# Editing a minibinder against a DUF2271 domain-containing protein

The target is a DUF2271 domain-containing protein from Gammaproteobacteria.

Target sequence: MNKPLLALMLCAVPAMAQPVNIDLTLPEGSGGSHYRPYVAVWVEDASQQAVSTLAVWRKEDDWLKDMRRWWRKAGRYDQGELDAVTSATRKPGQYRLSWDGTDQAGEPVAAGKYRIHVEAAREHGSRSLVSQVIELGGEPARYHLQPTEELGDVIISTGAQ

Starting binder: DIEFKDKKELEEFLGIPFDKLEPDPNMKFKEYSIPVGEYRLYIYVYEDKKGKVYYFYDEEEIQ

Co-folded model of the target and the binder:
């Protein structure tokens, strides 16, 4: 066996080992719609505190608060930390996001239960919020969240898939 | 987002005295929440530099 300190340091690269994948579908809008939904995807701990925002897809910052849950939990506290995960709205289609088990500062979180949220809000339209409790560091699992008005199928995969 | 001319107009709209709103410890909002059936309603109030008052809200299932 090589140096134990070096082995411990090698075990500190957790992001590659166990991503949580979120495959989300943005459905075709109602006919004539000019607005794409704003979307937020984020993780909360067992105390329902925000741990990490994985994506914010928006057009104008003034409408971010229409994602009412995300804004209350995370968005209103942002002071630039979310710039790297903030981008434009998306056209209808399928998208994949990953959570590497770290908080917003990039520090690993404890194994245990977390809540994955996907929220979509459309200007002059409806809002959808879907959520799934997952186990970080547990057995592989796959969750299939049923479509809502603003979100198609959402599939969350944990563990080695 | 709903805007009001002053605090009195907000109180009339919400039916809540302004003094029942509490400061958000991490932000400069005033905050109020109340259970409504199986949900808790959260109301957040802020005032811009012109003195106009706005609110936003959220609701979350109680657990």
């Amino acid at each position: 066996m090589n140096k134990p300190l070096l082995a411990l340091m090698l075990c500190a690269v957790p992001a590659m080992a166990q991503p949580v994948n979120i495959d989300l579908t943005l459905p075709e809008g109602s006919g004539g719609s000019h607005y794409r939904p704003y979307v937020a995807v984020w993780v909360e701990d067992a105390s329902q505190q925000a741990v990490s925002t994985l994506a914010v897809w928006r057009k104008e910052d003034d409408w971010l608060k229409d994602m009412r849950r995300w804004w209350r939990k995370a968005g209103r506290y942002d002071q630039g930390e979310l710039d790297a995960v903030t981008s434009a709205t998306r056209k209808p289609g399928q998208y994949r996001l990953s959570w590497d088990g770290t908080d917003q500062a990039g520090e690993p979180v404890a194994a245990g239960k977390y809540r994955i949220h996907v929220e979509a809000a459309r200007e002059h339209g409806s809002r959808s919020l879907v959520s799934q409790v997952i186990e970080l560091g547990g057995e592989p699992a796959r969750y299939h969240l049923q479509p809502t008005e603003e979100l198609g199928d959402v599939i969350i995969s944990t563990g080695a898939q | 987002d709903i805007e009001f001319k002053d605090k009195k107009e907000l109180e009339e709209f919400l039916g809540i005295p302004f003094d029942k709103l509490e400061p958000d410890p991490n932000m400069k909002f005033k905050e109020y929440s109340i259970p409504v059936g199986e949900y808790r309603l959260y109301i957040y109030v802020y005032e811009d530099k012109k003195g106009k008052v706005y609110y936003f809200y959220d609701e979350e299932e109680i657990q």

Every structure and binding effect described here is computed, not measured.

1. In the first round, the binder edits D1E+Y57R are predicted to diminish binding sharply. D1 originally forms a salt bridge with target K65, while Y57 rests against target R68 and hydrogen-bonds to it. The variant has no reliable placement on the target. Glutamate keeps the negative charge at position 1, but arginine at 57 may repel R68; the two effects cannot be separated. The starting binder remains the best design so far.

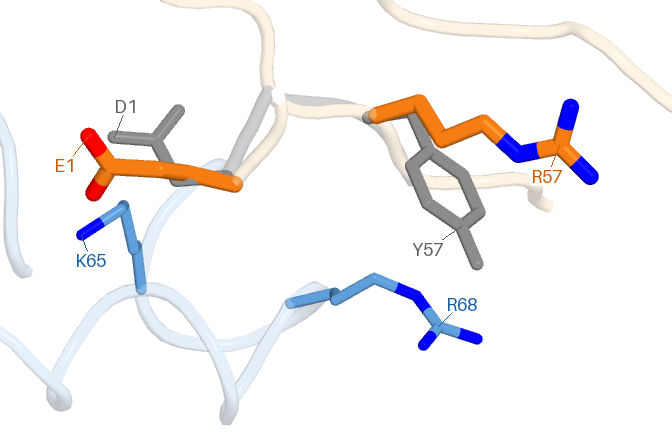
D1E+Y57R is overlaid on the starting pose near target K65 and R68, with old side chains gray, new ones orange and target residues blue. Dashes in these pictures mark polar contacts in a single prediction; the text follows the consensus of the predictions, so the two can differ.

2. With E60K, the binder is predicted to bind far worse. E60, on its third strand, lies against target R69 and forms salt bridges with target R72 and K73. Lysine might ease a nearby repulsion from target E44, but it faces those basic residues with a positive charge, which probably explains why no dependable pose emerges. E60 stays.

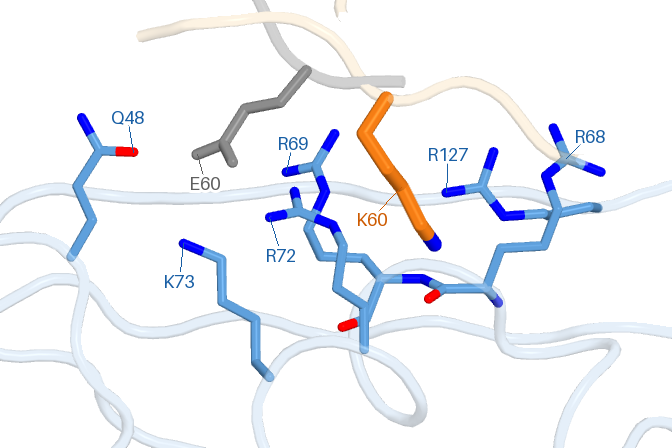
E60K is overlaid on the starting pose near target R69, R72 and K73.

3. D1P+D58E is predicted to diminish binding greatly. Binder D58 sits among target arginines, making salt bridges with R69, R72 and R127. Glutamate keeps the charge but may be too long for this site, while proline removes the acid that pairs with target K65. Either could account for the loss of a clear binding position, and both are dropped.

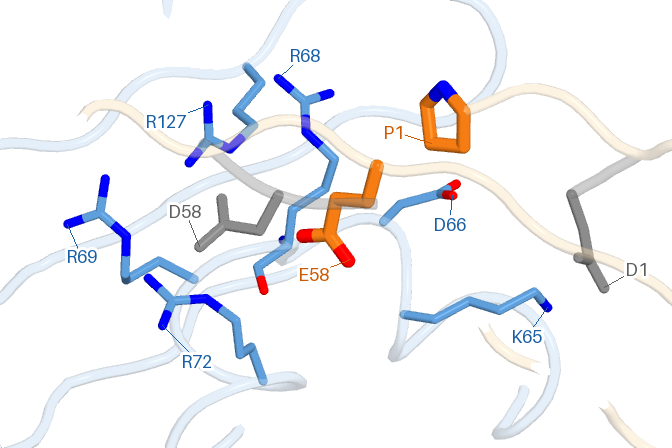
D1P+D58E is overlaid on the starting pose near target K65, R69, R72 and R127.

4. The pair E59R+E60A is predicted to bind much worse. Binder E59 hydrogen-bonds to target R69 through its backbone, which arginine could also do in principle. Together, however, the edits remove the acid that pairs with target R72 and K73 and add positive charge beside a basic patch, a plausible reason the pose becomes uncertain. Both glutamates stay.

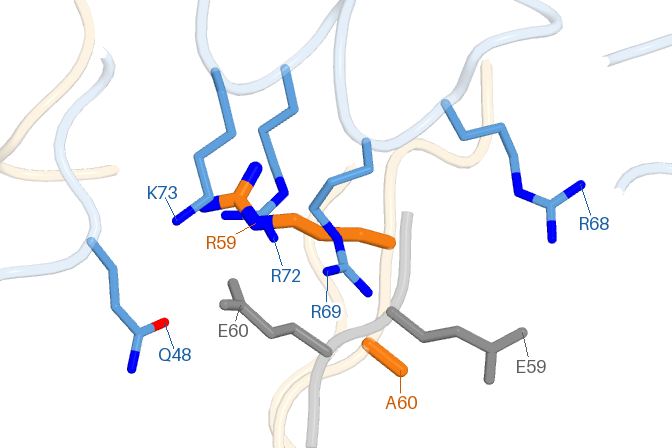
E59R+E60A is overlaid on the starting pose near target R69, R72 and K73.

5. A large drop in binding is predicted for N26Y+D58Q, which is discarded. Binder N26 lies in a loop against target Y77, where tyrosine would need more room. Glutamine at 58 can hydrogen-bond but cannot replace the salt bridges to the target's arginines. With no trustworthy pose and two edits at once, the cause stays open.

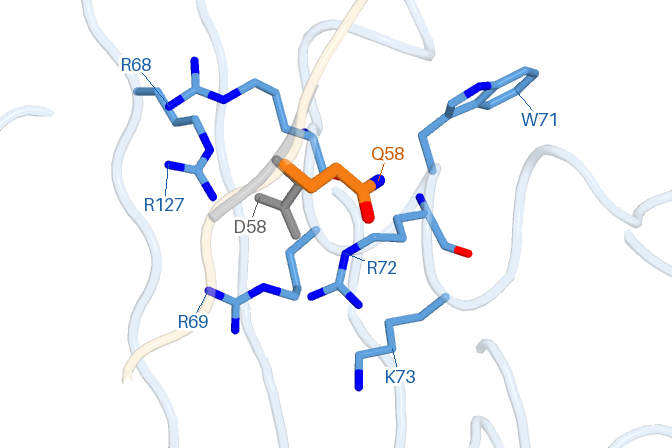
D58Q is overlaid on the starting pose near target R69, R72 and R127.

6. D1F alone is predicted to diminish binding steeply. Phenylalanine cannot form the salt bridge that D1 makes with target K65, and the variant finds no convincing position. The binder's first residue evidently matters here, perhaps for its charge or its small size. D1 is kept.

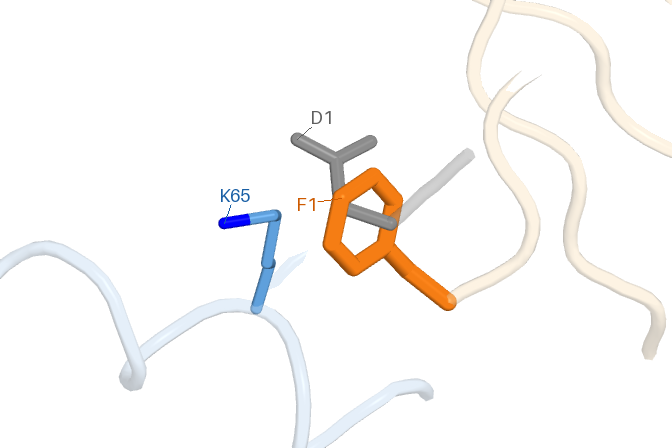
D1F is overlaid on the starting pose near target K65.

7. The binder carrying Y42E+Y44V is predicted to bind far worse. Both tyrosines, on its second strand, lie against target R72, and Y44 also meets target R76. Aromatic rings offer broad surfaces for arginine side chains, which glutamate and valine lack. That loss may be why the variant has no reliable pose. Neither edit is kept.

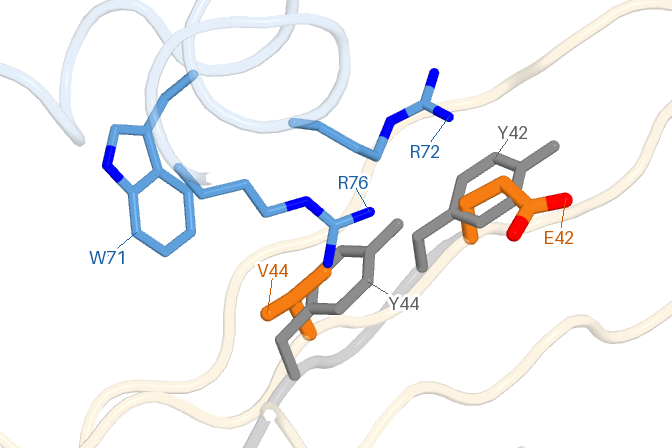
Y42E+Y44V is shown with target W71, R72 and R76.

8. D1Y+F29D is also predicted to diminish binding greatly, and is set aside. Another ring replaces the acid that pairs with target K65, and the pose is again unresolved, consistent with round 6. Binder F29 has no lasting target contact in the starting design, so the contacts cannot tell what its replacement contributes.

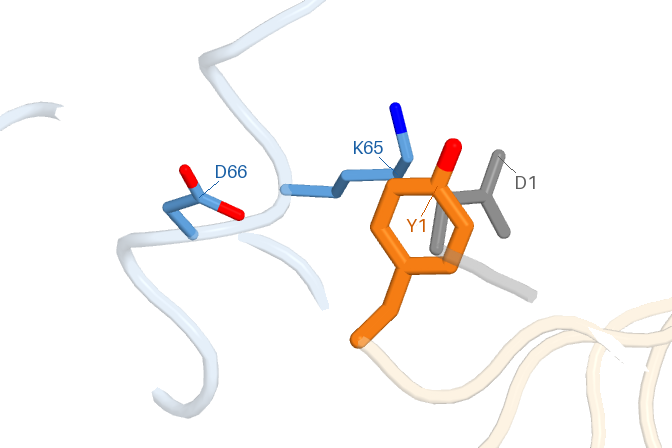
D1Y is overlaid on the starting pose near target K65 and D66.

9. On its own, Y42E is predicted to bind much worse, isolating one edit from round 7. An acid beside target R72 might seem a good match, yet replacing the ring that rests there leaves no dependable pose. Shape and packing appear to count for more than charge at this position, so Y42 stays.

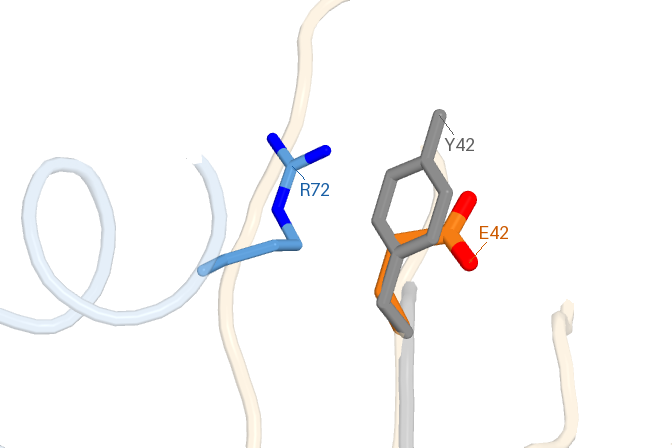
Y42E is overlaid on the starting pose near target R72.

10. I2K+E3R is predicted to boost binding. Neither original residue, in the binder's N-terminal loop, holds a steady target contact. Now R3 forms salt bridges with target D62 and D66, hydrogen-bonds to the D62 backbone and leans on target W63, while K2 only grazes target R68 and G125. The binder shifts: F29 reaches target Y77 and Y44 hydrogen-bonds to the backbone of target K65, but binder D1 and D24 lose their salt bridges to target K65 and R76. Matching an acidic patch with arginine is a plausible source of the gain, though the edits are not tested separately. This becomes the best design so far.

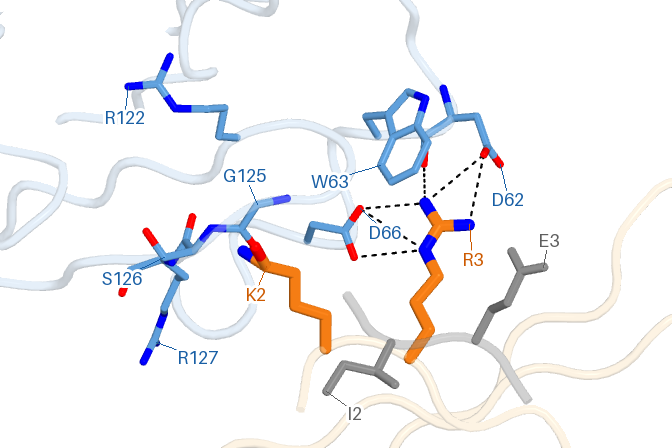
I2K+E3R is shown near target D62, W63 and D66, with the old binder overlaid on the new pose.

11. Adding R3P+Y44F is predicted to diminish binding. Proline gives up the hold that R3 has on target D62, W63 and D66. F44 still lies against target R72 and also meets R76, but it lacks a hydroxyl, and the hydrogen bond to the target K65 backbone disappears. Binder F29 loses its packing against target R76 and Y77 as well. Either edit could be responsible, and the round 10 design stands.

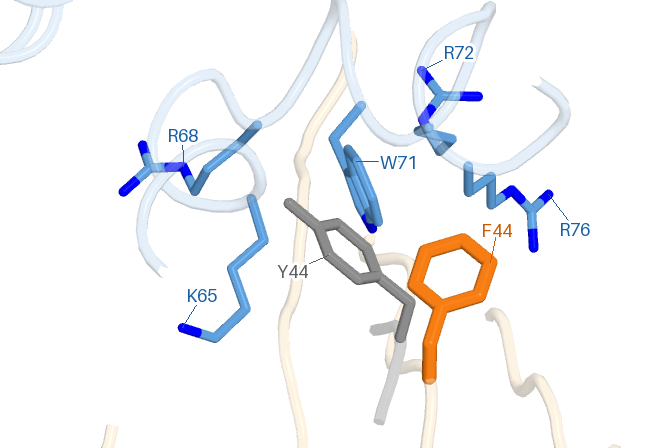
Y44F is shown with target K65, W71, R72 and R76.

12. With D1E+E60R, the design is predicted to bind far worse. Binder D1 now only brushes target R68, whereas E60 hydrogen-bonds to target Q48 and keeps its salt bridges with target R72 and K73. The variant cannot be placed reliably. Charge reversal at 60 is the likelier cause, given round 2, although D1E may contribute. Both edits are dropped.

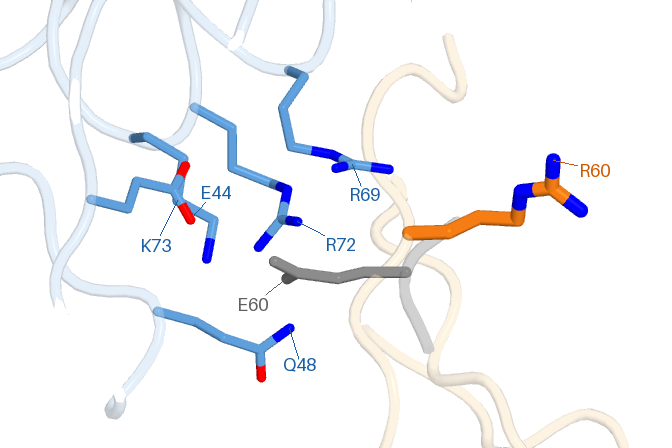
D1E+E60R is represented by E60R, overlaid on the earlier pose near target Q48, R72 and K73.

13. M27P+Y54T is predicted to boost binding greatly. Neither position, one in a binder loop and one on the third strand, touches the target consistently before or after. Elsewhere, binder D24 regains its salt bridge with target R76 and E31 hydrogen-bonds to target W71, while Y44 and Y46 lose contacts with target K65 and R3 comes close to the like-charged target R68. These changes do not clearly explain the size of the gain. Proline may stiffen the loop, and threonine generally suits strands, so the effect could act through the binder's own shape. Both edits join the best design so far.

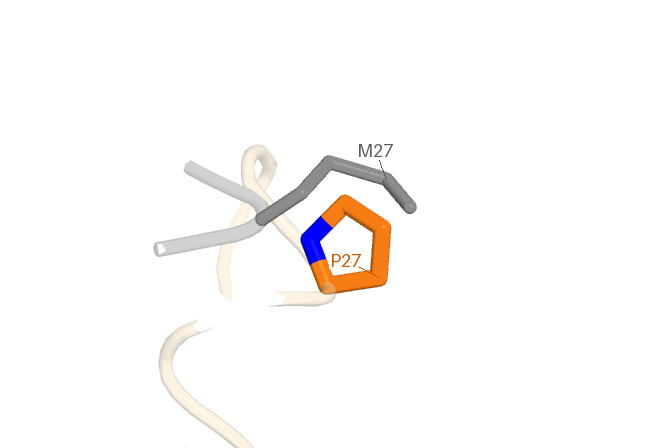
M27P is shown with the old binder overlaid on the new pose and no target residue close enough to draw.

14. K2I+R3E, which reverses round 10, is predicted to bind much worse. Position 2 has little contact either way, but position 3 trades a salt bridge with target D66 for an acid facing that same acid. Binder E31 also loses its hydrogen bond to target W71, and V45 its backbone bond to target K65. This supports a preference for positive charge near D66, although the pair again changes together. K2 and R3 stay.

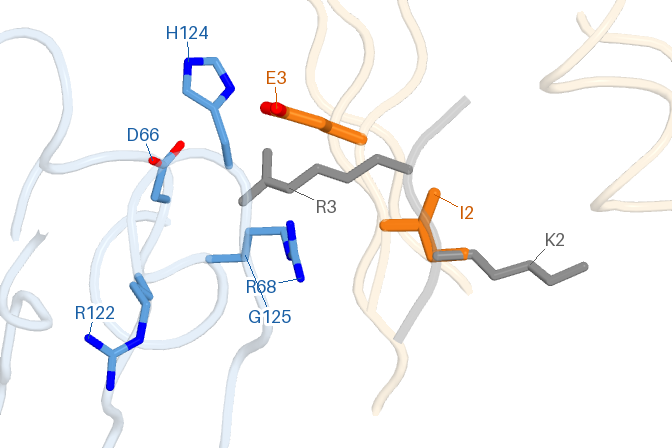
K2I+R3E is shown with target D66, R68 and G125.

15. For Y57F+D58N, the prediction is a severe loss of binding, with no clear pose. Binder Y57 now hydrogen-bonds to target R68 through its backbone, which phenylalanine should preserve. Asparagine is about the size of D58 but lacks the charge for salt bridges with target R69, R72 and R127. That makes D58N the stronger suspect, though it is not isolated. Neither edit is kept.

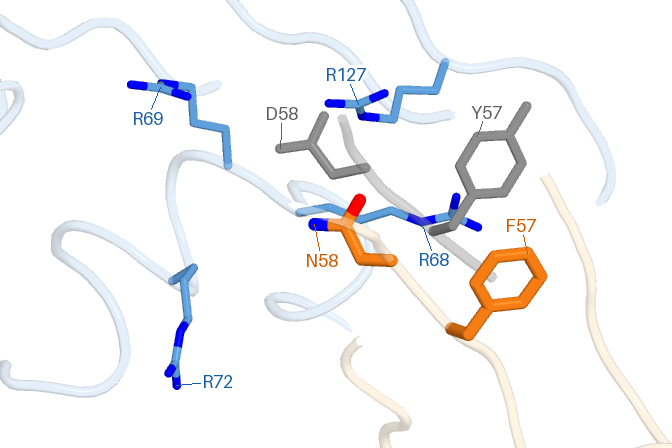
Y57F+D58N is shown with target R68, R69, R72 and R127.

16. F56G is predicted to boost binding. The ring on the binder's third strand lies against target K65 and R68, whereas glycine hardly reaches R68. Binder Y46 now packs against target K65 and leaves target W63, and R3 no longer sits close to the like-charged R68. Removing the ring may give neighboring residues room to settle more favorably. The edit is kept.

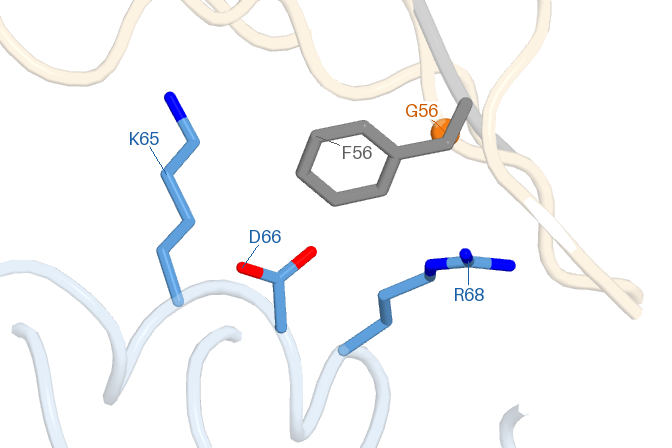
F56G is shown with target K65, D66 and R68.

The best design overall carries I2K+E3R+M27P+Y54T+F56G. It has a confidently modelled interface and is predicted to bind far better than the starting binder.

Final binder: DKRFKDKKELEEFLGIPFDKLEPDPNPKFKEYSIPVGEYRLYIYVYEDKKGKVTYGYDEEEIQ

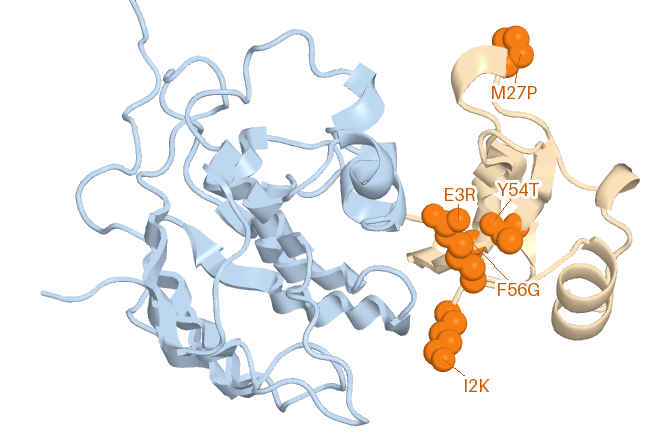
The final complex shows the target in pale blue, the binder in pale orange and the side chains that differ from the start as orange spheres.

The predictions favor a binder that meets this target's largely basic surface with well-placed acids. In the final model, binder D58 pairs with target R69, R72 and R127, and E60 with target R69, R72 and K73. Binder D1 now pairs with target R68 and R127, while D24 and E31 engage target R76. Target D66 is the local exception, and appears to suit arginine at binder position 3.

Aromatic residues supply much of the packing: binder Y42 against target R72, Y44 against K65, R68 and R72, and Y46 against K65 and D66. Backbone hydrogen bonds from binder positions 57 and 59 hold target R68 and R69. Glycine is favored over phenylalanine at 56, and P27 with T54 is favored as a pair, without direct contact.

The clearest changes to avoid are a positive charge at 60, phenylalanine at 1 and glutamate at 42. Paired edits also argue against an acid at 3 and against replacing D58, even with a close chemical relative.